Side-chain substitutions in a minibinder against a putative Pseudomonas transmembrane protein

The target is a putative transmembrane protein from Pseudomonas, and the sequence used here may represent only one of its domains.

Target sequence: MRPLDRPTLPAQLLQVPAARLLVSAFGNFCAFCERPLLDNLWVWNARTGHSLEGDSCGAEDWEHLYLLDHNCHAAQQHADPADLPLLLLPTDPEARYRAGETPALQYSLKKLQQVLIDEHQHIIRNDQVHCVVVGATHPRAQATIRYFALNTTYLDEDRLVIPWEDHQSLLDRRMHQRTDAWHKATKVADLLREHITPGVADAMSEQLRQIIGSTGFWASCWASVAQVIWDQQRLQQIFAANQPATPPPIACLPAKHAVHFLGNGPHQPFPGTAPF

Starting binder: PESMEEIVERLRKNGKVLAIWTFYDDDDDDAVVAILVFRDGTVILVTPDGTVYRFKADIDDVRTFSEVLSFLEEKGVPVEDILNNPDSFLRRR

Predicted complex (target, then binder):
């Protein structure tokens, strides 16, 4: 779970749609699973456990708003409401990445074998897939994993093939997608370890930063890279977490600027559009 | 001592198994946990040290991987913690 720094919202920006403010502040990613957001996003209030029905927020609500993708939104609708105050949130100090400390959520690569067997004891499926699983020893982080069902697999679709359902929107690809991001990050990290000229290392580190900024899954990428790169300065260069907050320059947005958000998070809203 | 893979194979041969999910560490292909669902609603979890946990479910409540995980969590089995921290689980045993 990528750590987030929430900027103080200037009063003149309260008229701007909350989704645009959140994309500018945090980037265009789900706050919990970190999937890149396209068209269908949800503005979710962590204090109430409900999504906003309108476009605008009150000044008091800003501190509690997060972006969700469809699968995290669906998962929280079925979550136990008693768990809501127990969640670890991406803006919490405990969610931050610090040198010498284990992150609150731990991402690891596993191989999952699924064997499905028919009534005659014949194997009808034998699949082997890589999957990045997320775990935690801290109770608040465990609550977050359960609340958003962050370890749901797309393999469930074969068993959840309820004969009456055939909706691609019921497919949960979050684990598959963070696994792809893990593998891409691993390939670049392995090259960084093998090719150590300072100029090449800086260029490859910038390339990895741009990949994370387009594919998302910052925390899975960090977990992959940190296994092979031990240099904390290099990790900071790639992952740039907790940079100083900068007010979003959206006070006078014409419609044509709606796609150019200036975030102060670890990633720019659009890779290659602003310096790190 | 019987390996986790030998236990799973023995259980598969001696019962009416519906599904088997086995997690392996990517780096060394060591099995971390195996979960078996039987047609009678028996759910079995096998750990790397060869410990076997047995539960009984309504088969209609354990038809998918997500349903099996939810069932095990309700029974107090933190499967996600086992997957990520198998040594800490084994030490508690």

The site centers on a target strand running through K110 to I117, together with the loop after it and a nearby patch around T153. The binder has 93 residues, so every residue cited with a number above 100 belongs to the target. At the start, binder L18, I20, T22 and Y24 pair with the target strand through backbone hydrogen bonds, while the second and third helices touch the neighboring surface. All structures and effects on binding described here are computed, and none is measured in a laboratory. Each mutant is built on the running best and compared with it.

The F65I substitution leaves predicted affinity about unchanged. In the second helix, F65 rests against target T153 and hydrogen-bonds through its backbone to D156, whereas isoleucine touches L155 instead. One nonpolar contact appears to compensate for another, and the starting design remains the running best.

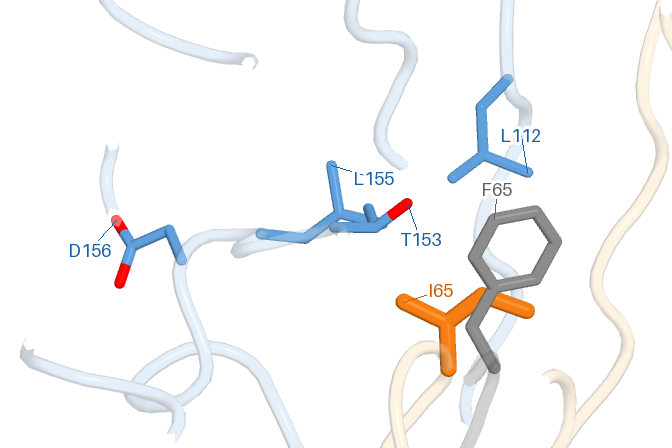
F65I with target L112, T153, L155 and D156; in close-ups the old side chain is gray, the new one orange and the target blue. These views use one predicted model apiece and draw its polar contacts as dashes; the text follows the consensus of the predictions, so the two can differ.

F65Q is predicted to impair binding and is dropped. Glutamine retains the contacts of phenylalanine and adds a hydrogen bond to target T153, although binder F23 loses K110, as it does with F65I. The position may favor a nonpolar side chain, since an amide gives up favorable contact with water when buried.

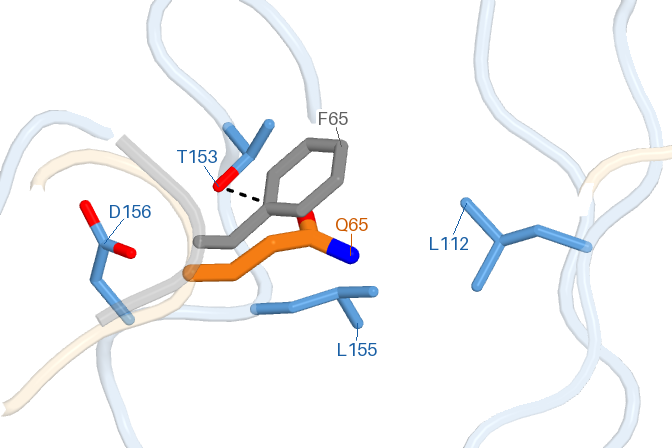
F65Q with target L112, T153, L155 and D156.

The A19D and V62T mutant comes out far behind in the prediction and is discarded. Binder A19, in the pairing strand, only grazes target V115, L116 and R159, and V62, in a loop, grazes R159. The mutant cannot be placed on the target reliably, so its contacts offer no explanation and neither substitution can be singled out.

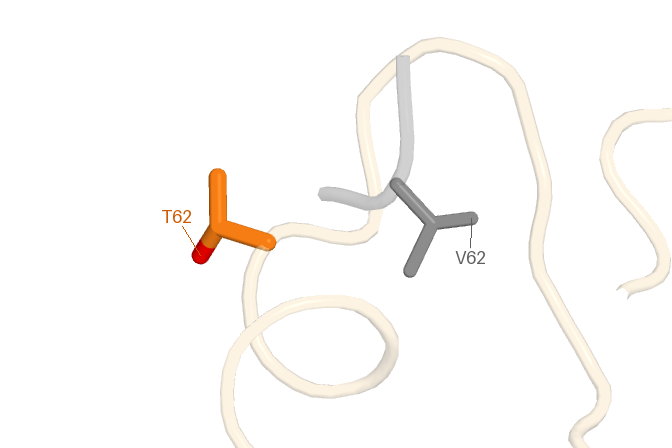
V62T overlaid on the earlier design's pose, with no target residue near enough to draw.

With T22I and F23Y, predicted affinity is higher, and this mutant becomes the running best. Position 22 keeps its backbone pairing with target Q113. Tyrosine at 23 still lies against L112 but lacks the K110 contact of phenylalanine in this model. Isoleucine suits strands and tyrosine preserves an aromatic face, but the contacts do not account for the gain or divide it between them.

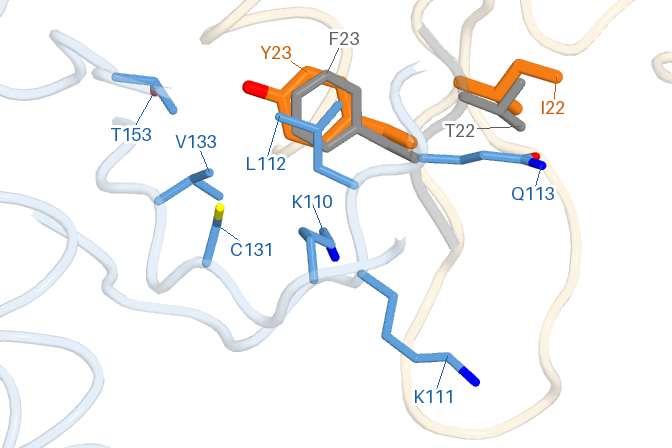
F23Y and T22I with target K110 to Q113, C131, V133 and T153.

V17A with L18M has essentially no computed effect and is not retained. Alanine at loop position 17 gives up packing against target I117 but keeps the backbone hydrogen bond to Q121. Methionine at 18 stays paired with I117 and also reaches L160, which may offset that loss.

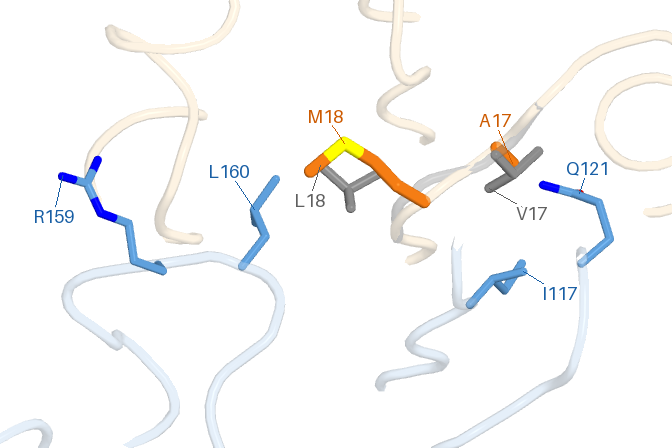
L18M and V17A with target I117, Q121, R159 and L160.

The combination of R12M and N85T is expected to reduce affinity, so the running best stands. R12, in the first helix, leans on target I117, which methionine hardly reaches. Loop residue N85 brushes Q106, A136 and T137, while threonine makes no consistent contact. Binder E80 and L83 also lose target N151 and V133, respectively, so looser packing at either end of the site could contribute despite some new contacts elsewhere.

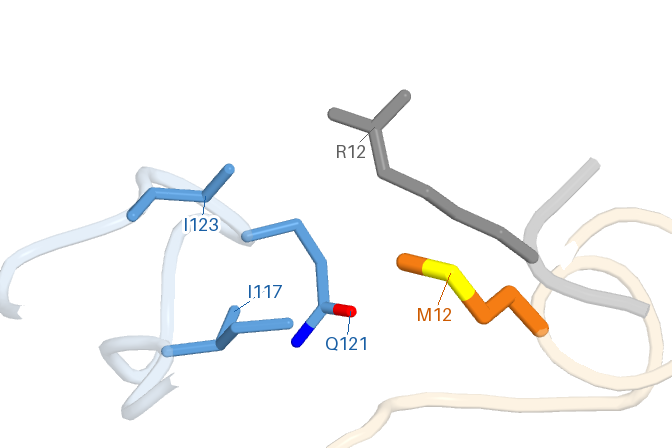
R12M with target I117, Q121 and I123.

L18F with Y23Q is computed to be unfavorable and is set aside. Phenylalanine at 18 keeps the backbone pairing and adds contact with target R159, but glutamine at 23 only skims L112, where tyrosine packs. Binder D26, E80 and N84 lose contacts too. Removing an aromatic ring from beside a leucine is a plausible cause, though this mutant does not isolate it.

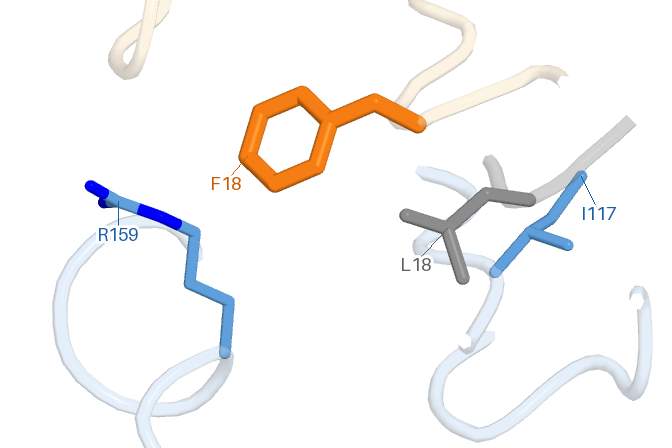
L18F with target I117 and R159.

D81E and L83I, both in the third helix, together leave the prediction level and are not carried forward. Isoleucine meets target V133 just as leucine does. D81 has only marginal contact with A136 and Q142, and glutamate has no lasting partner. Both substitutions preserve side-chain chemistry, which fits the neutral result.

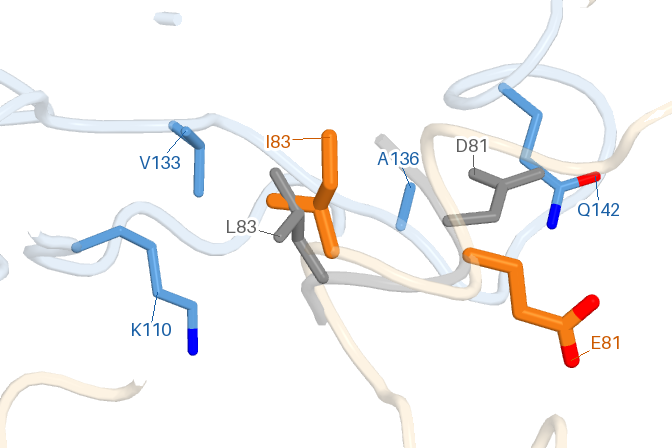
L83I and D81E with target K110, V133, A136 and Q142.

S66N is predicted to improve binding and joins the running best. In this background, serine in the second helix hydrogen-bonds to the backbone of target T153. Asparagine keeps that interaction, bonds to the T153 side chain and packs against T152. The longer amide, which can both donate and accept hydrogen bonds, appears to fit this polar loop more closely.

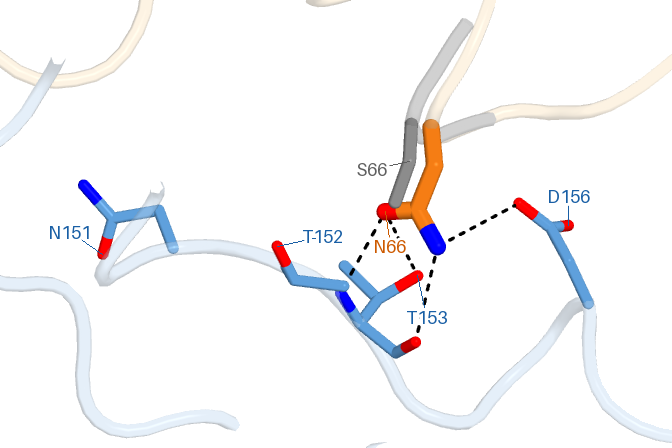
S66N with target N151, T152, T153 and D156.

For Y23F with N66S, predicted affinity is much lower, and the mutant is rejected. These reversions leave T22I as the only change from the start. Phenylalanine holds target L112 but not K110, which tyrosine touches in the running best, and serine turns from T152 and T153 to D156. The binder shifts on the target, and its W21 loses L112. The result agrees with a benefit from N66, although the share due to the tyrosine hydroxyl is unresolved.

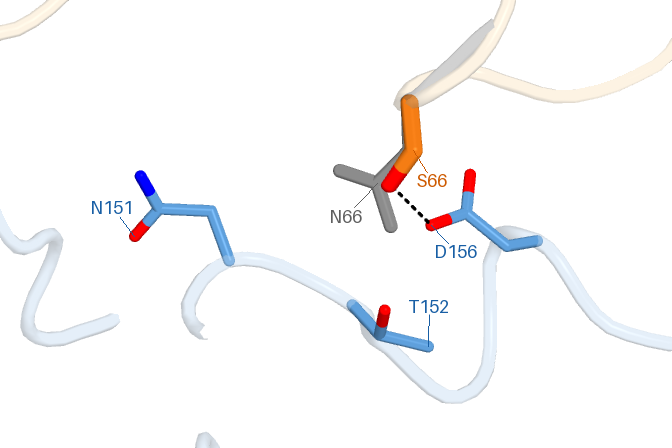
N66S with target N151, T152 and D156, the previous binder overlaid on the new pose.

A19N with R39Y comes out behind in the prediction and is not kept. Asparagine at 19, unlike alanine, hydrogen-bonds to target Q114, while binder W21 loses its own bond to that residue, suggesting competition. Tyrosine at loop position 39 still engages the target backbone around I117 and packs against D118 and E119. It lacks the positive charge of arginine, however, which may matter beside these acidic residues.

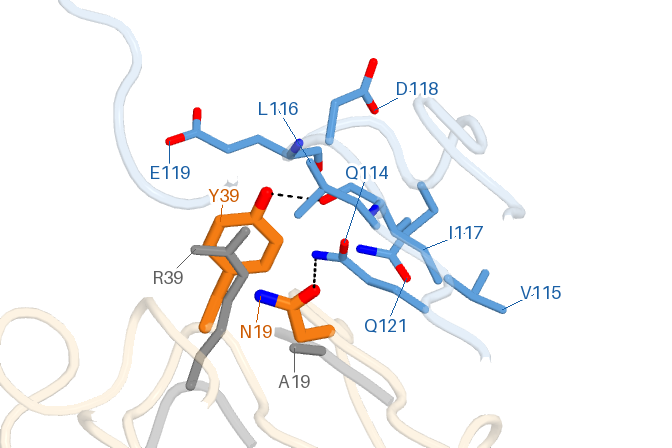
R39Y and A19N with target Q114 to E119 and Q121.

Together, L18R and F65L are expected to enhance affinity, and both enter the running best. Their direct contacts are unchanged: position 18 pairs with the backbone of target I117, and leucine at 65 packs against L112 and T153 as phenylalanine does in this background. Binder R39 gains packing with D118 and T64 with D158, while N66 loses its bond to the T153 side chain. The smaller leucine may let the helix settle closer, or arginine may complement nearby acidic residues, but the two effects cannot be separated.

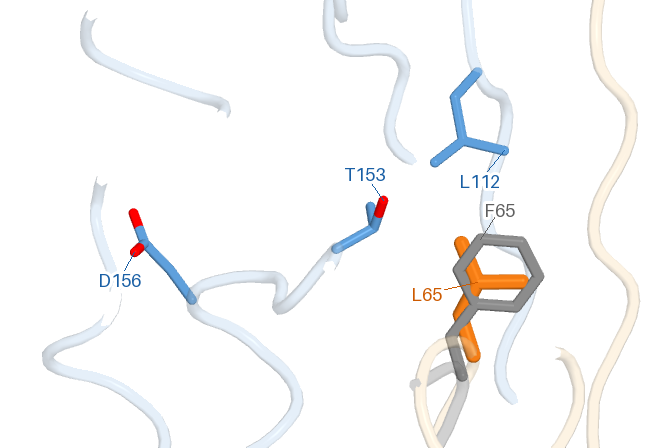
F65L with target L112, T153 and D156.

R12Y with E80D makes no appreciable difference to predicted affinity, and the running best is unchanged. Tyrosine preserves the packing of arginine against target I117 and adds a hydrogen bond to the Q121 backbone. Aspartate stays against N151 and now bonds to it. Binder E73 loses R146, and the added hydrogen bonds bring no net gain.

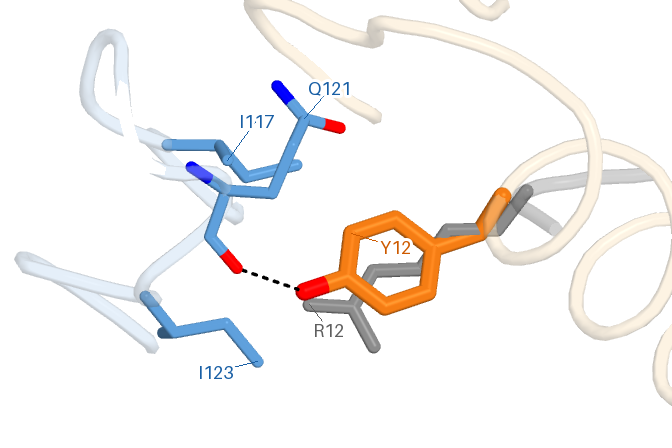
R12Y with target I117, Q121 and I123.

K16R is computed to be neutral and is not adopted. Lysine in this binder loop rests against target Q121, whereas arginine hydrogen-bonds to the backbone of E119. Either long, positively charged side chain seems acceptable at this edge of the site.

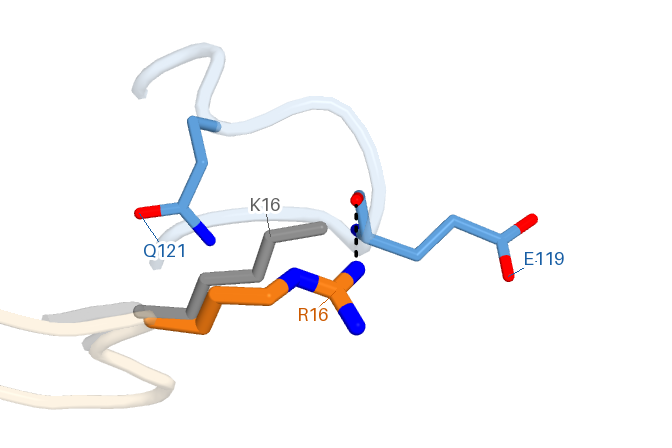
K16R with target E119 and Q121.

The W21F and Y24R mutant has lower predicted affinity and is discarded. Phenylalanine at 21 still touches target Q114 but loses the tryptophan's hydrogen bond to it and the packing against L112. Arginine at 24 maintains the backbone pairing with K111 and a hydrogen bond to Q113, but no longer lies along the K111 side chain. Replacing a ring with a positive charge beside that lysine may add repulsion.

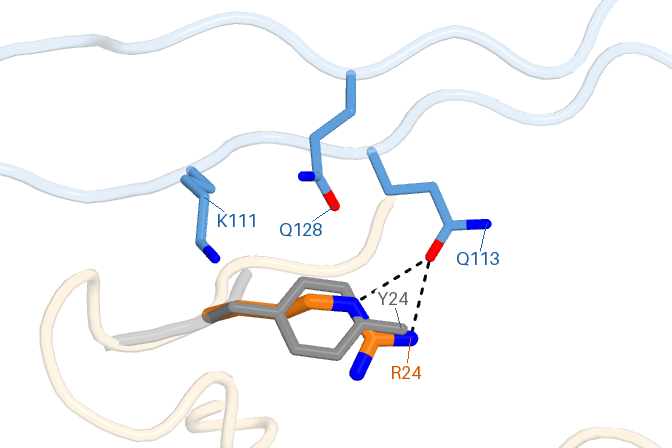
Y24R with target K111, Q113 and Q128.

A19R with W21F finishes even with the running best in the prediction and does not replace it. Where alanine makes little contact, arginine hydrogen-bonds to target Q114, packs against L116 and forms a salt bridge with D158. Phenylalanine again cannot bond to Q114, but here it packs against L112, Q114 and L155. W21F is therefore tolerated in this setting, possibly because arginine takes over the hydrogen bond.

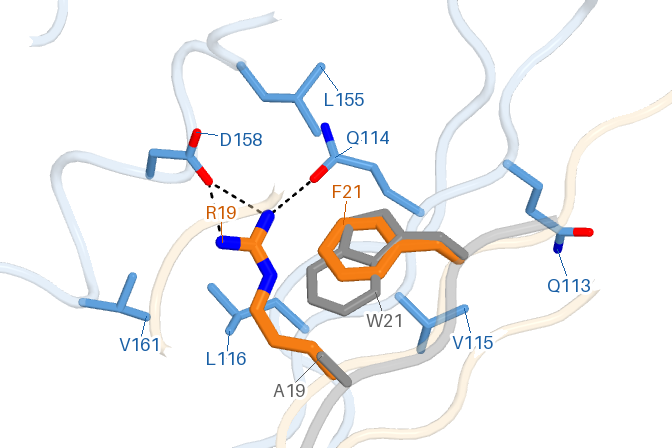
W21F and A19R with target Q113 to L116, L155, D158 and V161.

The best design overall carries L18R, T22I, F23Y, F65L and S66N. Its predicted affinity is much higher than that of the starting binder, and its interface is modelled with confidence.

Final binder: PESMEEIVERLRKNGKVRAIWIYYDDDDDDAVVAILVFRDGTVILVTPDGTVYRFKADIDDVRTLNEVLSFLEEKGVPVEDILNNPDSFLRRR

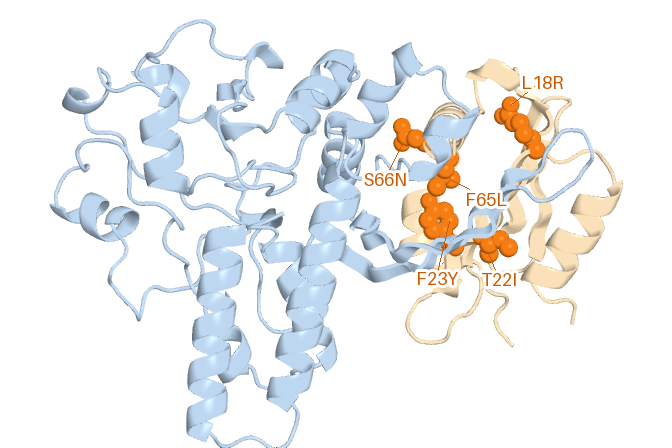
The whole final complex, with the target pale blue, the binder pale orange and side chains that differ from the start as orange spheres.

Against this target, the predictions favor a binder strand whose positions 18, 20, 22 and 24 pair with the backbone of target I117, V115, Q113 and K111. That pairing survives several side-chain changes, with arginine at 18 and isoleucine at 22 in the best design. Aromatic residues are favored at 21 and 23, against target L112, and at 24, along K111. In the second helix, the predictions favor a nonpolar residue such as leucine at 65 and asparagine at 66, facing target T152 and T153. Around this core, the best design keeps arginine at 39 beside target D118 and E119, a large side chain at 12 against I117, and an aliphatic one at 83 against V133.

The clearest substitution to avoid is glutamine at 65, which is computed to be unfavorable on its own. Reverting positions 23 and 66 together is strongly disfavored, as is A19D with V62T, although that mutant's pose is uncertain. Glutamine at 23, arginine at 24, asparagine at 19, tyrosine at 39 and methionine at 12 also merit caution, but each appears only alongside another substitution. An extra hydrogen bond is not in itself enough to raise predicted affinity at this site.